Interviewer: How does a binder cover a patch of methionines, leucines and isoleucines while accommodating the lysines and arginines around it? That is the problem posed by this Rap1a immunity protein domain-containing protein from an unclassified Sphingomonas.

The target sequence, possibly a single domain, is: MSVGTFLTRADALKAQGIGAMLSPEFAALRDEAKAATRQLRAEDEARRAAGKRPIACVPEGSSVGIMKMLDGLNALSPAEKKQPLKDGYARVLAKRYPCG

The starting nanobody is: EVQLVESGGGLVQAGGSLRLSCAASGFDVGDAFVYWYRQAPGKEREWVAAILIFGGIDYADSVKGRFTISRDNSKNTVYLQMNSLKPEDTAVYYCNVVYIDFDGETERYWGQGTQVTVSS

Computed backbone of the complex, before any changes:
């Protein structure tokens, strides 16, 4: 799923009101976010094993909610929004938690 | 560590007003669905009001027009303004939060409750 598609579907979910959490669409978007973060964690582990800089340096105990992530994804360029959701997540986390 | 602390309950005469607070720590209330529930003695817990992560607001029919839910993200607090209180509004009021992390994981938290007593 691209960043742009994820954002469009998240926006459509906003209109559903109080029952949105119970919808199949919420579950589908949650699963896409989980898949993206699993892939990103795997890439970070591979980078560390190769002696490379991690994608991002998120402090332990940090709490980053979905709305902060959505805001970051919405701020990406049109070209970046065509990329896989994992790459958008990587961009947002690297900007928010740089390793340096 | 996540904590929810309700406050603002008390004894009030019918027709009076109270403002309940649900102060959160350990997460941002802007990343959560926030609900108010109430439970009267011997009754099941019932939903009262909701404020959604996108700002949508809804109320139970029994409180519509009398209660107002709001959120102050700068204070990480959700409020329930209760006006024109009736004896049937007497209950323990609970804040319930469903927090959504950036990886899509959800976590539910309950406050300890605050007693509201409306005398006739």
């Amino acid at each position: 799923m691209s960043v742009g598609t994820f954002l469009t579907r998240a926006d459509a979910l906003k209109a559903q009101g109080i029952g949105a959490m119970l919808s199949p669409e919420f579950a589908a978007l949650r699963d896409e976010a989980k898949a993206a973060t699993r892939q990103l964690r795997a890439e970070d582990e591979a980078r560390r094993a190769a002696g490379k800089r991690p994608i991002a340096c998120v402090p332990e105990g940090s709490s980053v909610g979905i709305m902060k992530m959505l805001d970051g994804l919405n701020a990406l360029s049109p070209a970046e929004k065509k990329q896989p959701l994992k790459d958008g997540y990587a961009r947002v986390l690297a900007k928010r938690y740089p390793c340096g | 560590e996540v904590q929810l602390v309700e406050s603002g309950g008390g004894l009030v005469q019918a027709g009076g007003s109270l403002r309940l607070s649900c102060a959160a720590s350990g997460f941002d209330v802007g990343d959560a669905f926030v609900y108010w529930y109430r439970q009267a003695p011997g009754k099941e817990r019932e939903w009262v009001a909701a404020i959604l992560i996108f700002g949508g607001i809804d109320y139970a029919d029994s409180v519509k027009g009398r209660f107002t839910i709001s959120r102050d993200n700068s204070k990480n607090t959700v409020y329930l303004q209760m006006n024109s209180l009736k004896p049937e509004d007497t209950a323990v009021y609970y804040c319930n939060v469903v927090y959504i992390d950036f990886d899509g994981e959800t976590e539910r938290y309950w406050g300890q409750g605050t007693q509201v007593t409306v005398s006739s």

Designer: The site is mostly helical, with a loop through target S63, V64 and G65, and all three binder CDRs reach it. Numbering is sequential along each chain, with no antibody scheme. Every structure and outcome here is a computational prediction, not an observation.

Interviewer: The first round is F102→Y in the binder's CDR3. The phenylalanine rests against target T37, V64, M69 and Y89, with backbone hydrogen bonds to V64 and Y89. What does a hydroxyl do?

Designer: The modelled interface improves, making this the running best. Tyrosine keeps those contacts and also reaches target L93, so it probably fills the space more completely.

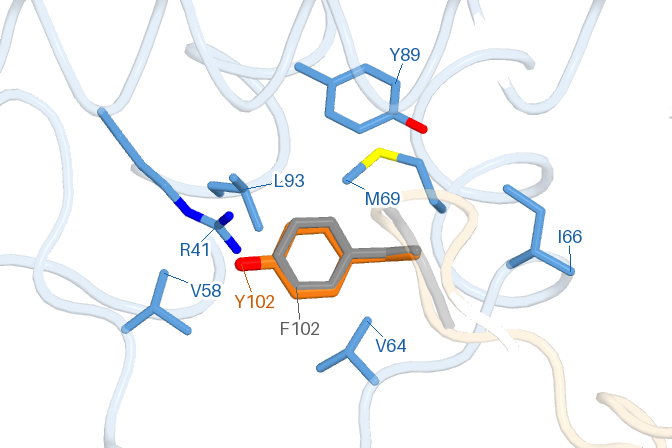
F102→Y near target V64, M69, Y89 and L93, with the old side chain gray, the new one orange and target residues blue. In every panel, a dashed line is a polar contact in that particular model; the discussion ignores those that don't recur across predictions.

Interviewer: Next come D31→S in CDR1 and D101→A in CDR3. D31 pairs with target K68 and hydrogen-bonds to the nearby backbone, while D101 only grazes the target loop.

Designer: Together they are predicted to strengthen binding, and both carry forward. S31 gives up the salt bridge but lies against target G65 and M67, bonding to the backbone of I66 and M67. A101 remains peripheral. Burying less charge may help, though neither change can be credited alone.

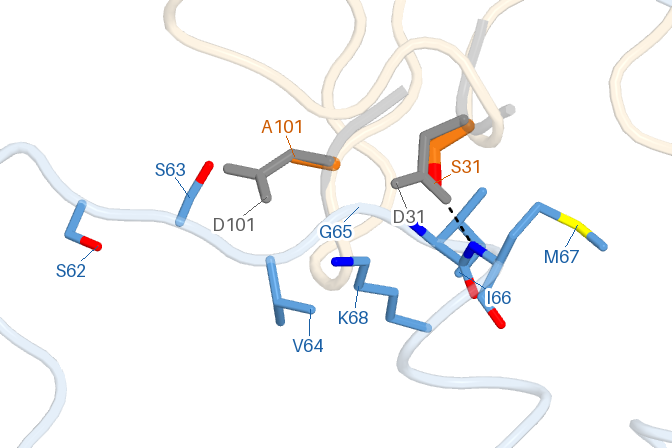
D31→S and D101→A beside target S62 through K68.

Interviewer: What about Y102→R, replacing the ring that touches target V64, M69, Y89 and L93?

Designer: It scores far below the running best, and no reliable binding arrangement emerges. A positive charge is probably ill suited to such nonpolar surroundings, especially with target R41 nearby.

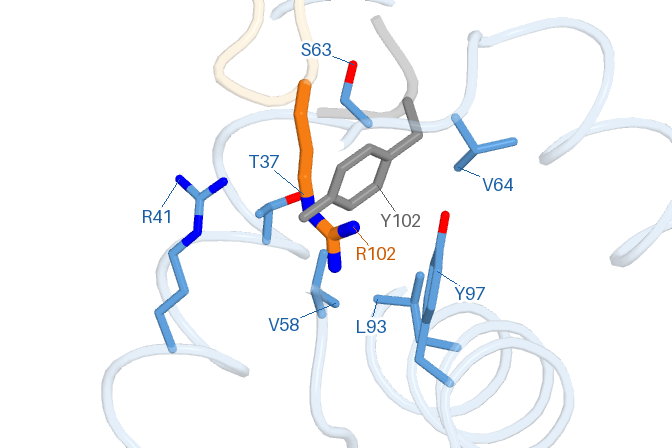
Y102→R laid onto the earlier design's pose, near target T37, R41, V64 and L93.

Interviewer: Take D28→H in CDR1, with I53→M and F54→V in CDR2. D28 touches target G65 and K68, I53 touches M67, and F54 spans L13, K14 and M67.

Designer: The set is computed to be unfavorable. M53 adds target I66, but V54 loses L13, H28 merely brushes S63, and CDR3 loses contacts with target R30 and K34. The losses presumably outweigh the gain.

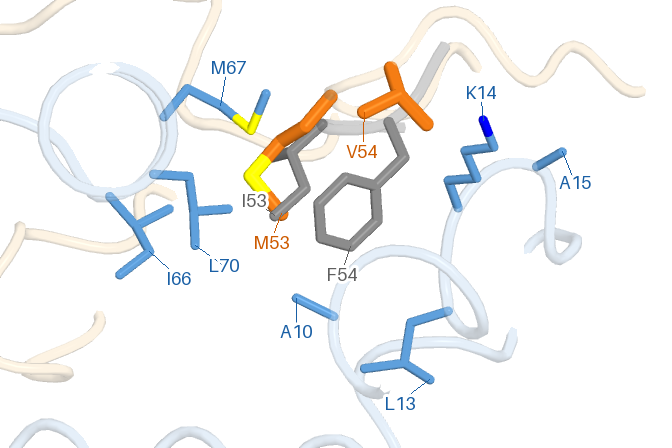
F54→V and I53→M near target L13, K14, I66 and M67.

Interviewer: And S31→E, I53→F and Y99→E? S31 bonds to the target backbone at I66 and M67, I53 leans on M67, and Y99 in CDR3 covers G65 and bonds to its backbone.

Designer: The modelled interface deteriorates sharply. E31 forms a salt bridge with target K68 and F53 adds I66, but E99 finds no lasting partner, and binder D28 and F54 shed contacts. Losing the ring over target G65 is a plausible cause, since glycine leaves a flat surface that aromatics cover well.

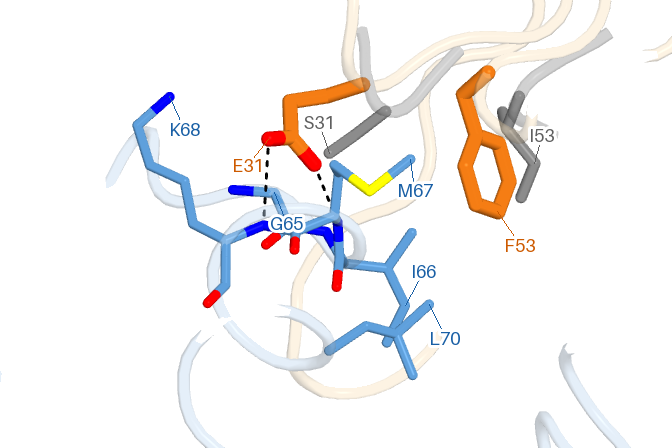
S31→E and I53→F beside target G65 through K68 and L70.

Interviewer: How does L52→I fare in CDR2, where leucine sits against target G17 and I18?

Designer: It scores about level, so leucine stays. Isoleucine only skims that area, while binder Y102 gains a hydrogen bond to target R41. Close packing at 52 seems to contribute little here.

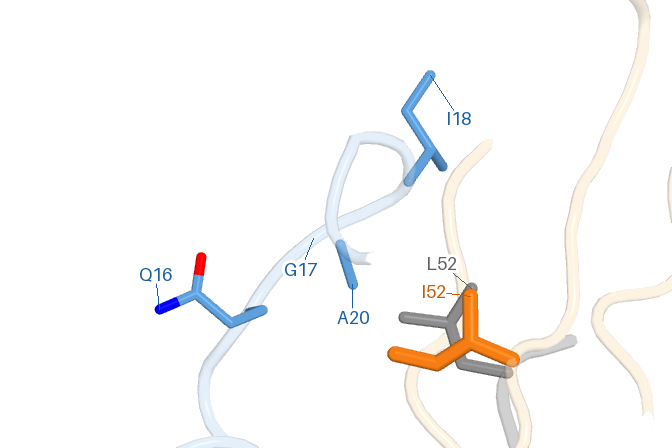
L52→I near target Q16, G17, I18 and A20.

Interviewer: Now F33→M in CDR1, F54→V, and E105→W in CDR3. F33 meets target A20, M21 and F26, F54 meets L13, K14 and M67, and E105 forms a salt bridge with K34.

Designer: That combination underperforms in silico. M33 retains only target M21, V54 only K14, and W105 hardly reaches K34. Reduced coverage of the nonpolar patch is a likely cost, but the three effects are entangled.

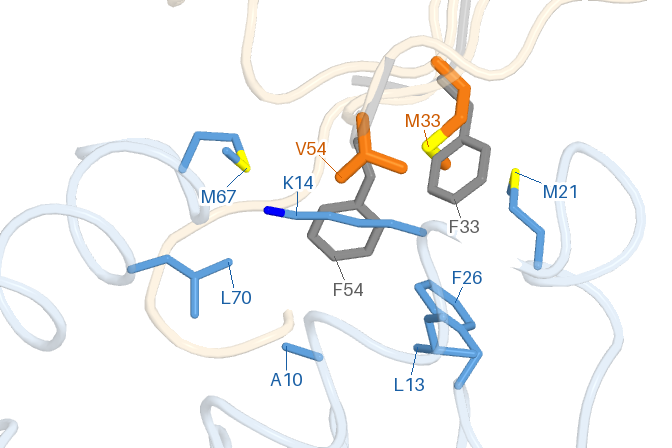
F54→V and F33→M near target K14, M21, F26 and M67.

Interviewer: Consider F54→Y with G104→K and R108→K in CDR3. F54 has those same partners, G104 bonds through its backbone to target R30, and R108 grazes M21.

Designer: They are predicted to weaken binding greatly. Y54 keeps only target K14, and neither lysine makes a firm contact. Backbone bonds from binder 102, 103 and 104 disappear, suggesting that replacing the flexible glycine distorts CDR3, though the added hydroxyl could also matter.

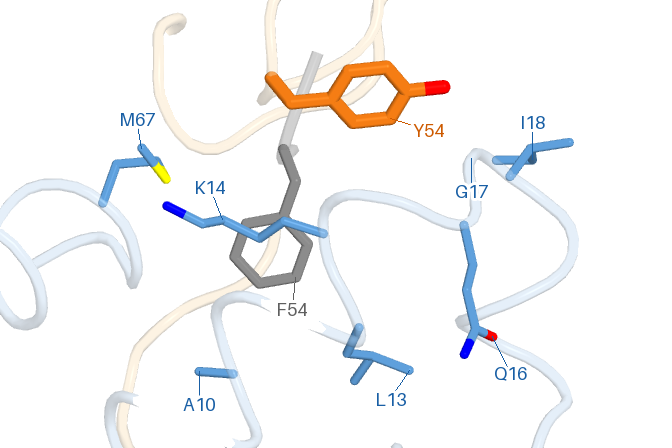
F54→Y near target L13, K14, I18 and M67.

Interviewer: What happens with D103→T and E105→L? These CDR3 acids form salt bridges with target R41 and K34, respectively.

Designer: The pair is computed to be roughly neutral and is not kept. Both bridges go, yet T103 preserves the backbone bond to target K34 and the contact with T37, and L105 lies along K34. Fit seems to count for more than charge pairing here.

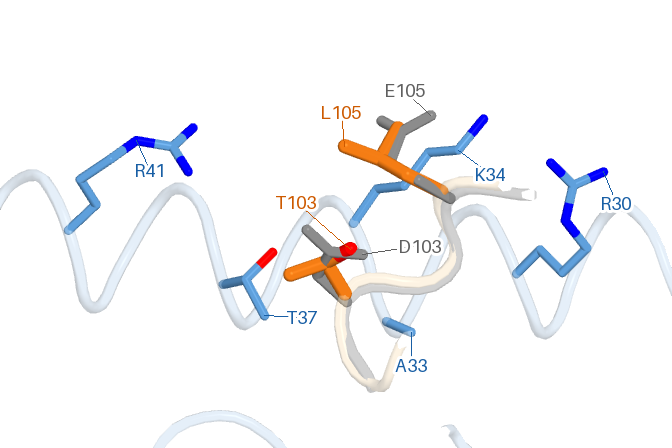
D103→T and E105→L near target K34, T37 and R41.

Interviewer: And a charge reversal, R108→E, where the arginine only brushes target M21?

Designer: Predicted binding is essentially unchanged, and arginine remains. Glutamate makes no persistent contact, so the position is probably too peripheral for its charge to matter.

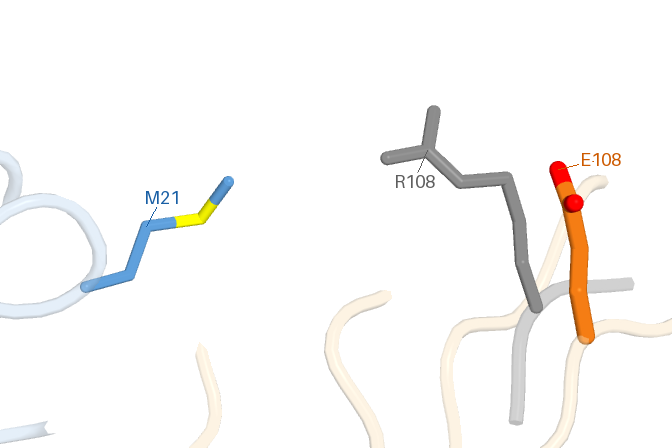
R108→E with target M21.

Interviewer: Another round combines D28→S and Y102→I. D28 touches target K68 and bonds to the G65 backbone, while Y102 lies among V64, M69, Y89 and L93.

Designer: It underperforms badly in silico. S28 disengages, and binder G104 and T106 lose target R30. I102 keeps both backbone bonds and most neighbors, though it no longer packs against target Y89. Those losses may contribute, but they don't clearly explain so large a drop.

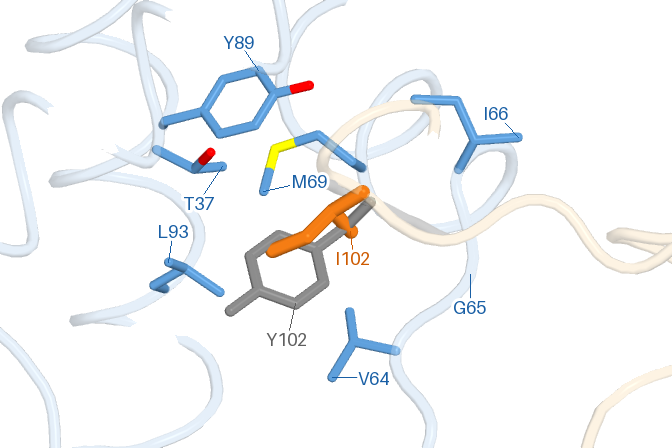
Y102→I among target T37, V64, M69, Y89 and L93.

Interviewer: What of I53→K, F54→Q and Y99→N? The first two share target M67, F54 also touches L13 and K14, and Y99 covers G65.

Designer: This is computed to be strongly unfavorable, with no dependable placement on the target. Three large, mostly nonpolar side chains become polar at once, which probably removes too much hydrophobic burial.

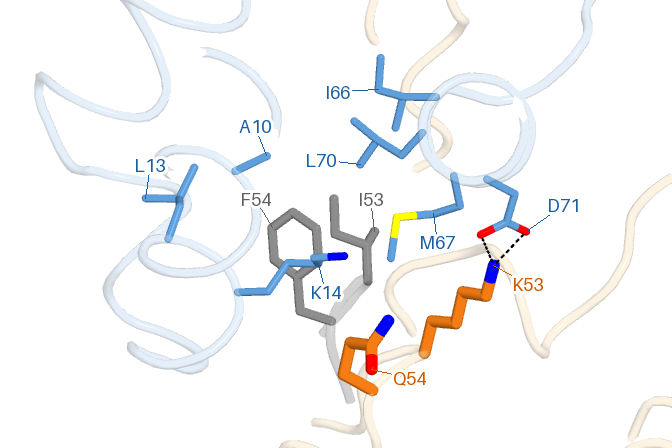
F54→Q and I53→K near target L13, K14, I66 and M67.

Interviewer: Then I100→F and T106→S, both in CDR3. I100 touches target F26 and I66 and pairs with the I66 backbone, while T106 rests on R30.

Designer: This design outperforms the running best in silico and replaces it. F100 keeps those contacts and extends to target R30, to which S106 now hydrogen-bonds. Binder residues 52 through 54 also settle onto target M21. A broader ring and a new polar link could both help.

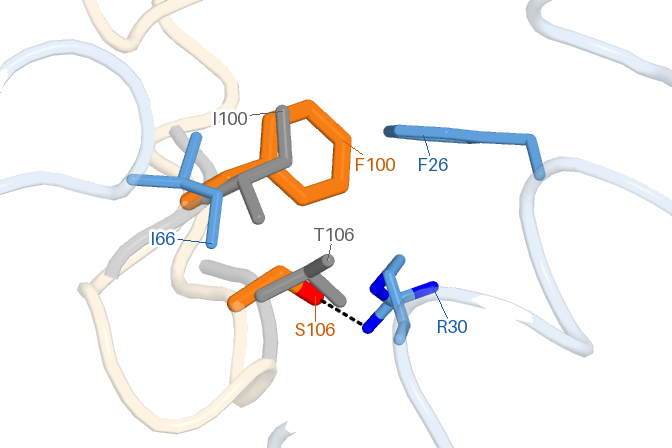
I100→F and T106→S near target F26, R30 and I66.

Interviewer: From there, F100→L and D103→N? F100 touches target F26, R30 and I66, and D103 engages K34, T37 and R41.

Designer: The modelled interface deteriorates. L100 has the same partners, but N103 holds only target T37, and binder I53 loses M21 and F26. Since the design with T103 tolerates losing the salt bridge, the missing backbone bond to target K34 or the smaller side chain at 100 is the likelier cause.

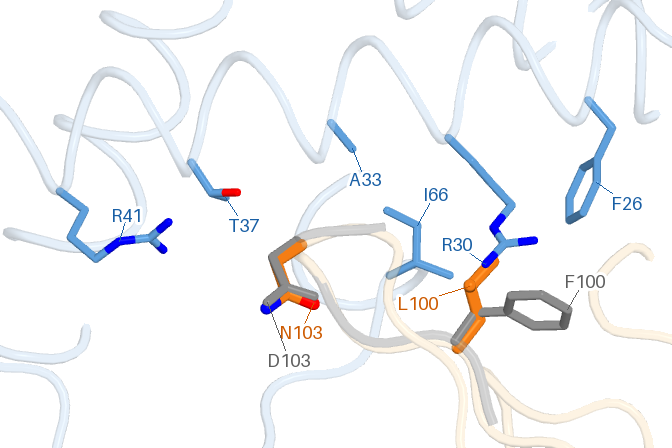
F100→L and D103→N near target F26, R30, T37, R41 and I66.

Interviewer: Now G30→R in CDR1, A101→Q and Y102→G. G30 grazes target M67, A101 grazes the loop, and Y102 has broad contacts including V64, M69, Y89 and L93.

Designer: They score below the running best. The new arginine touches target M67 and pairs with D71, and Q101 meets S63. G102 keeps its backbone bonds but loses all the ring's packing, which those gains apparently cannot repay.

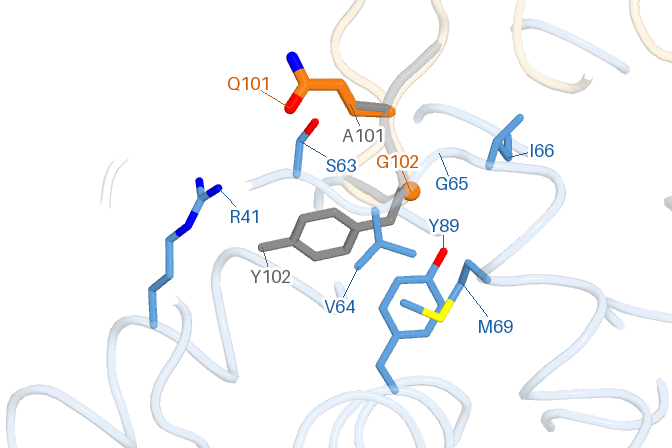
Y102→G and A101→Q near target S63, V64, M69 and Y89.

Interviewer: How about I53→F, G56→A and I57→T, all in CDR2? I53 touches target M21, F26 and M67, and the other two skim I18.

Designer: The trio is computed to be favorable and becomes the running best. F53 adds target I66, A56 rests on I18, and T57 stays marginal. Fuller nonpolar coverage is the likely benefit. I53→F also appears in the unfavorable set with Y99→E, so a group's outcome says little about each member.

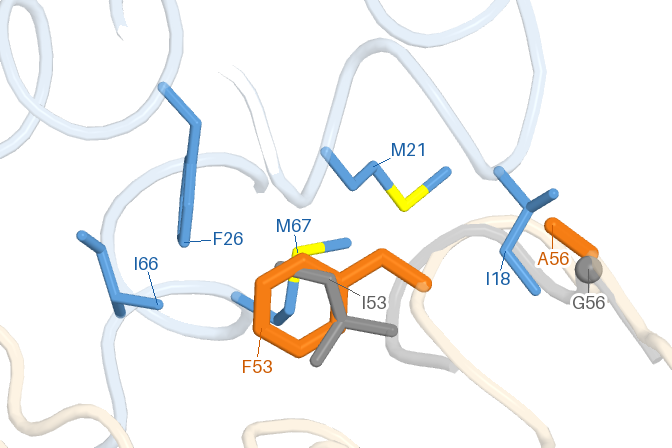
I53→F and G56→A near target I18, M21, F26, I66 and M67.

Interviewer: What do G26→N in CDR1 and F54→D do? G26 scarcely reaches target S63, while F54 now contacts K14, M21, M67 and L70.

Designer: They are predicted to weaken binding. N26 makes no stable contact, D54 keeps only target K14, and binder F53 loses M21. A short carboxylate is probably a poor substitute for a ring among methionines and leucine.

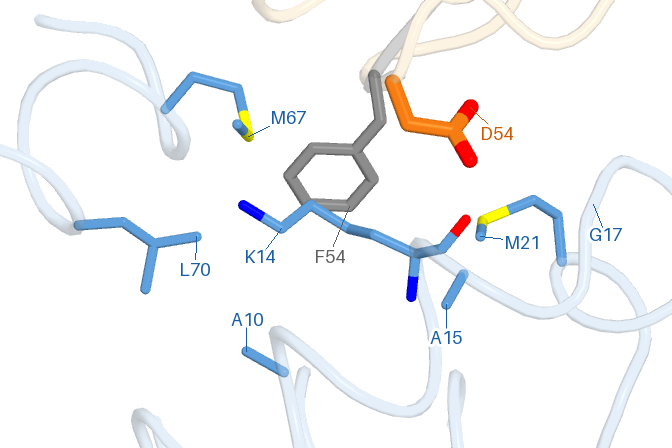
F54→D near target K14, M21, M67 and L70.

Interviewer: And F33→N alone, removing a ring from target M21 and F26?

Designer: It performs about equally in silico, and F33 stays. Asparagine hardly touches target M21, while binder F54 trades M67 for G17 and A20, and A56 gains G17. That rearrangement may compensate, so this ring appears replaceable.

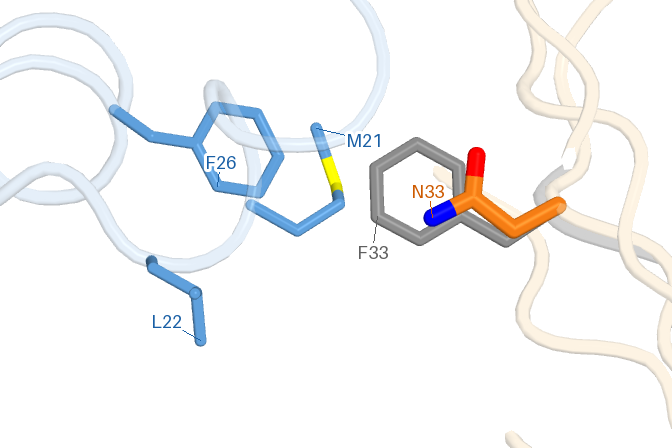
F33→N near target M21, L22 and F26.

Interviewer: What about T57→K, where threonine just brushes target I18?

Designer: The modelled interface is no better or worse to any notable degree, so threonine is retained. Lysine is equally distant and probably points into solvent.

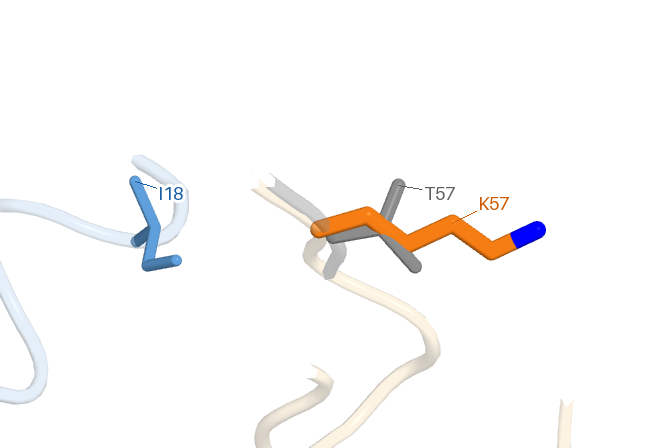
T57→K with target I18.

Interviewer: Which design is best overall?

Designer: The one carrying D31→S, I53→F, G56→A, I57→T, I100→F, D101→A, F102→Y and T106→S. It scores far above the start, with a confidently modelled interface.

Its sequence is: EVQLVESGGGLVQAGGSLRLSCAASGFDVGSAFVYWYRQAPGKEREWVAAILFFGATDYADSVKGRFTISRDNSKNTVYLQMNSLKPEDTAVYYCNVVYFAYDGESERYWGQGTQVTVSS

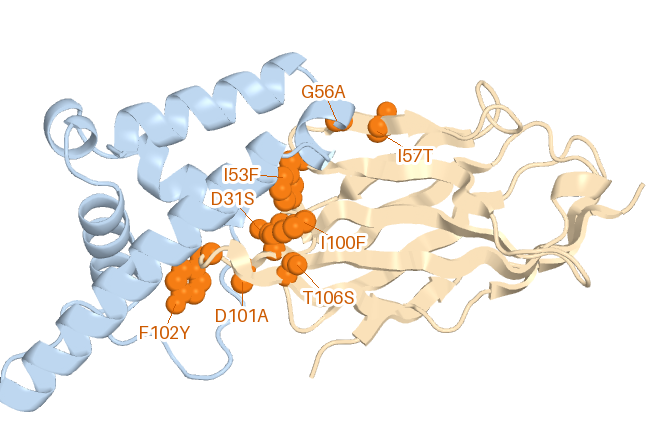
The whole final complex, with the target pale blue, the binder pale orange and side chains that differ from the start as orange spheres.

Interviewer: So what does this target want from a binder?

Designer: The predictions favor aromatic rings on its nonpolar surfaces, supported by backbone hydrogen bonds. The clearest case is tyrosine at binder 102, against target V64, M69, Y89 and L93. Phenylalanines at 53, 54 and 100 share target M21, F26, I66 and M67, and tyrosine at 99 covers G65, though the evidence for these comes from combined changes.

Small side chains appear to suit the edges: serine at binder 31 by the target backbone, alanine at 56 on target I18, and serine at 106 by target R30. The favored CDR3 also keeps G104 and its backbone pairing with target K34, V64 and I66.

The salt bridges from binder 31, 103 and 105 look dispensable, and positions 33, 52, 57 and 108 tolerate the replacements tried. The predictions argue against putting arginine at 102, giving up the rings at 54, 99 or 102, or gaining a charge pair at the expense of nonpolar packing.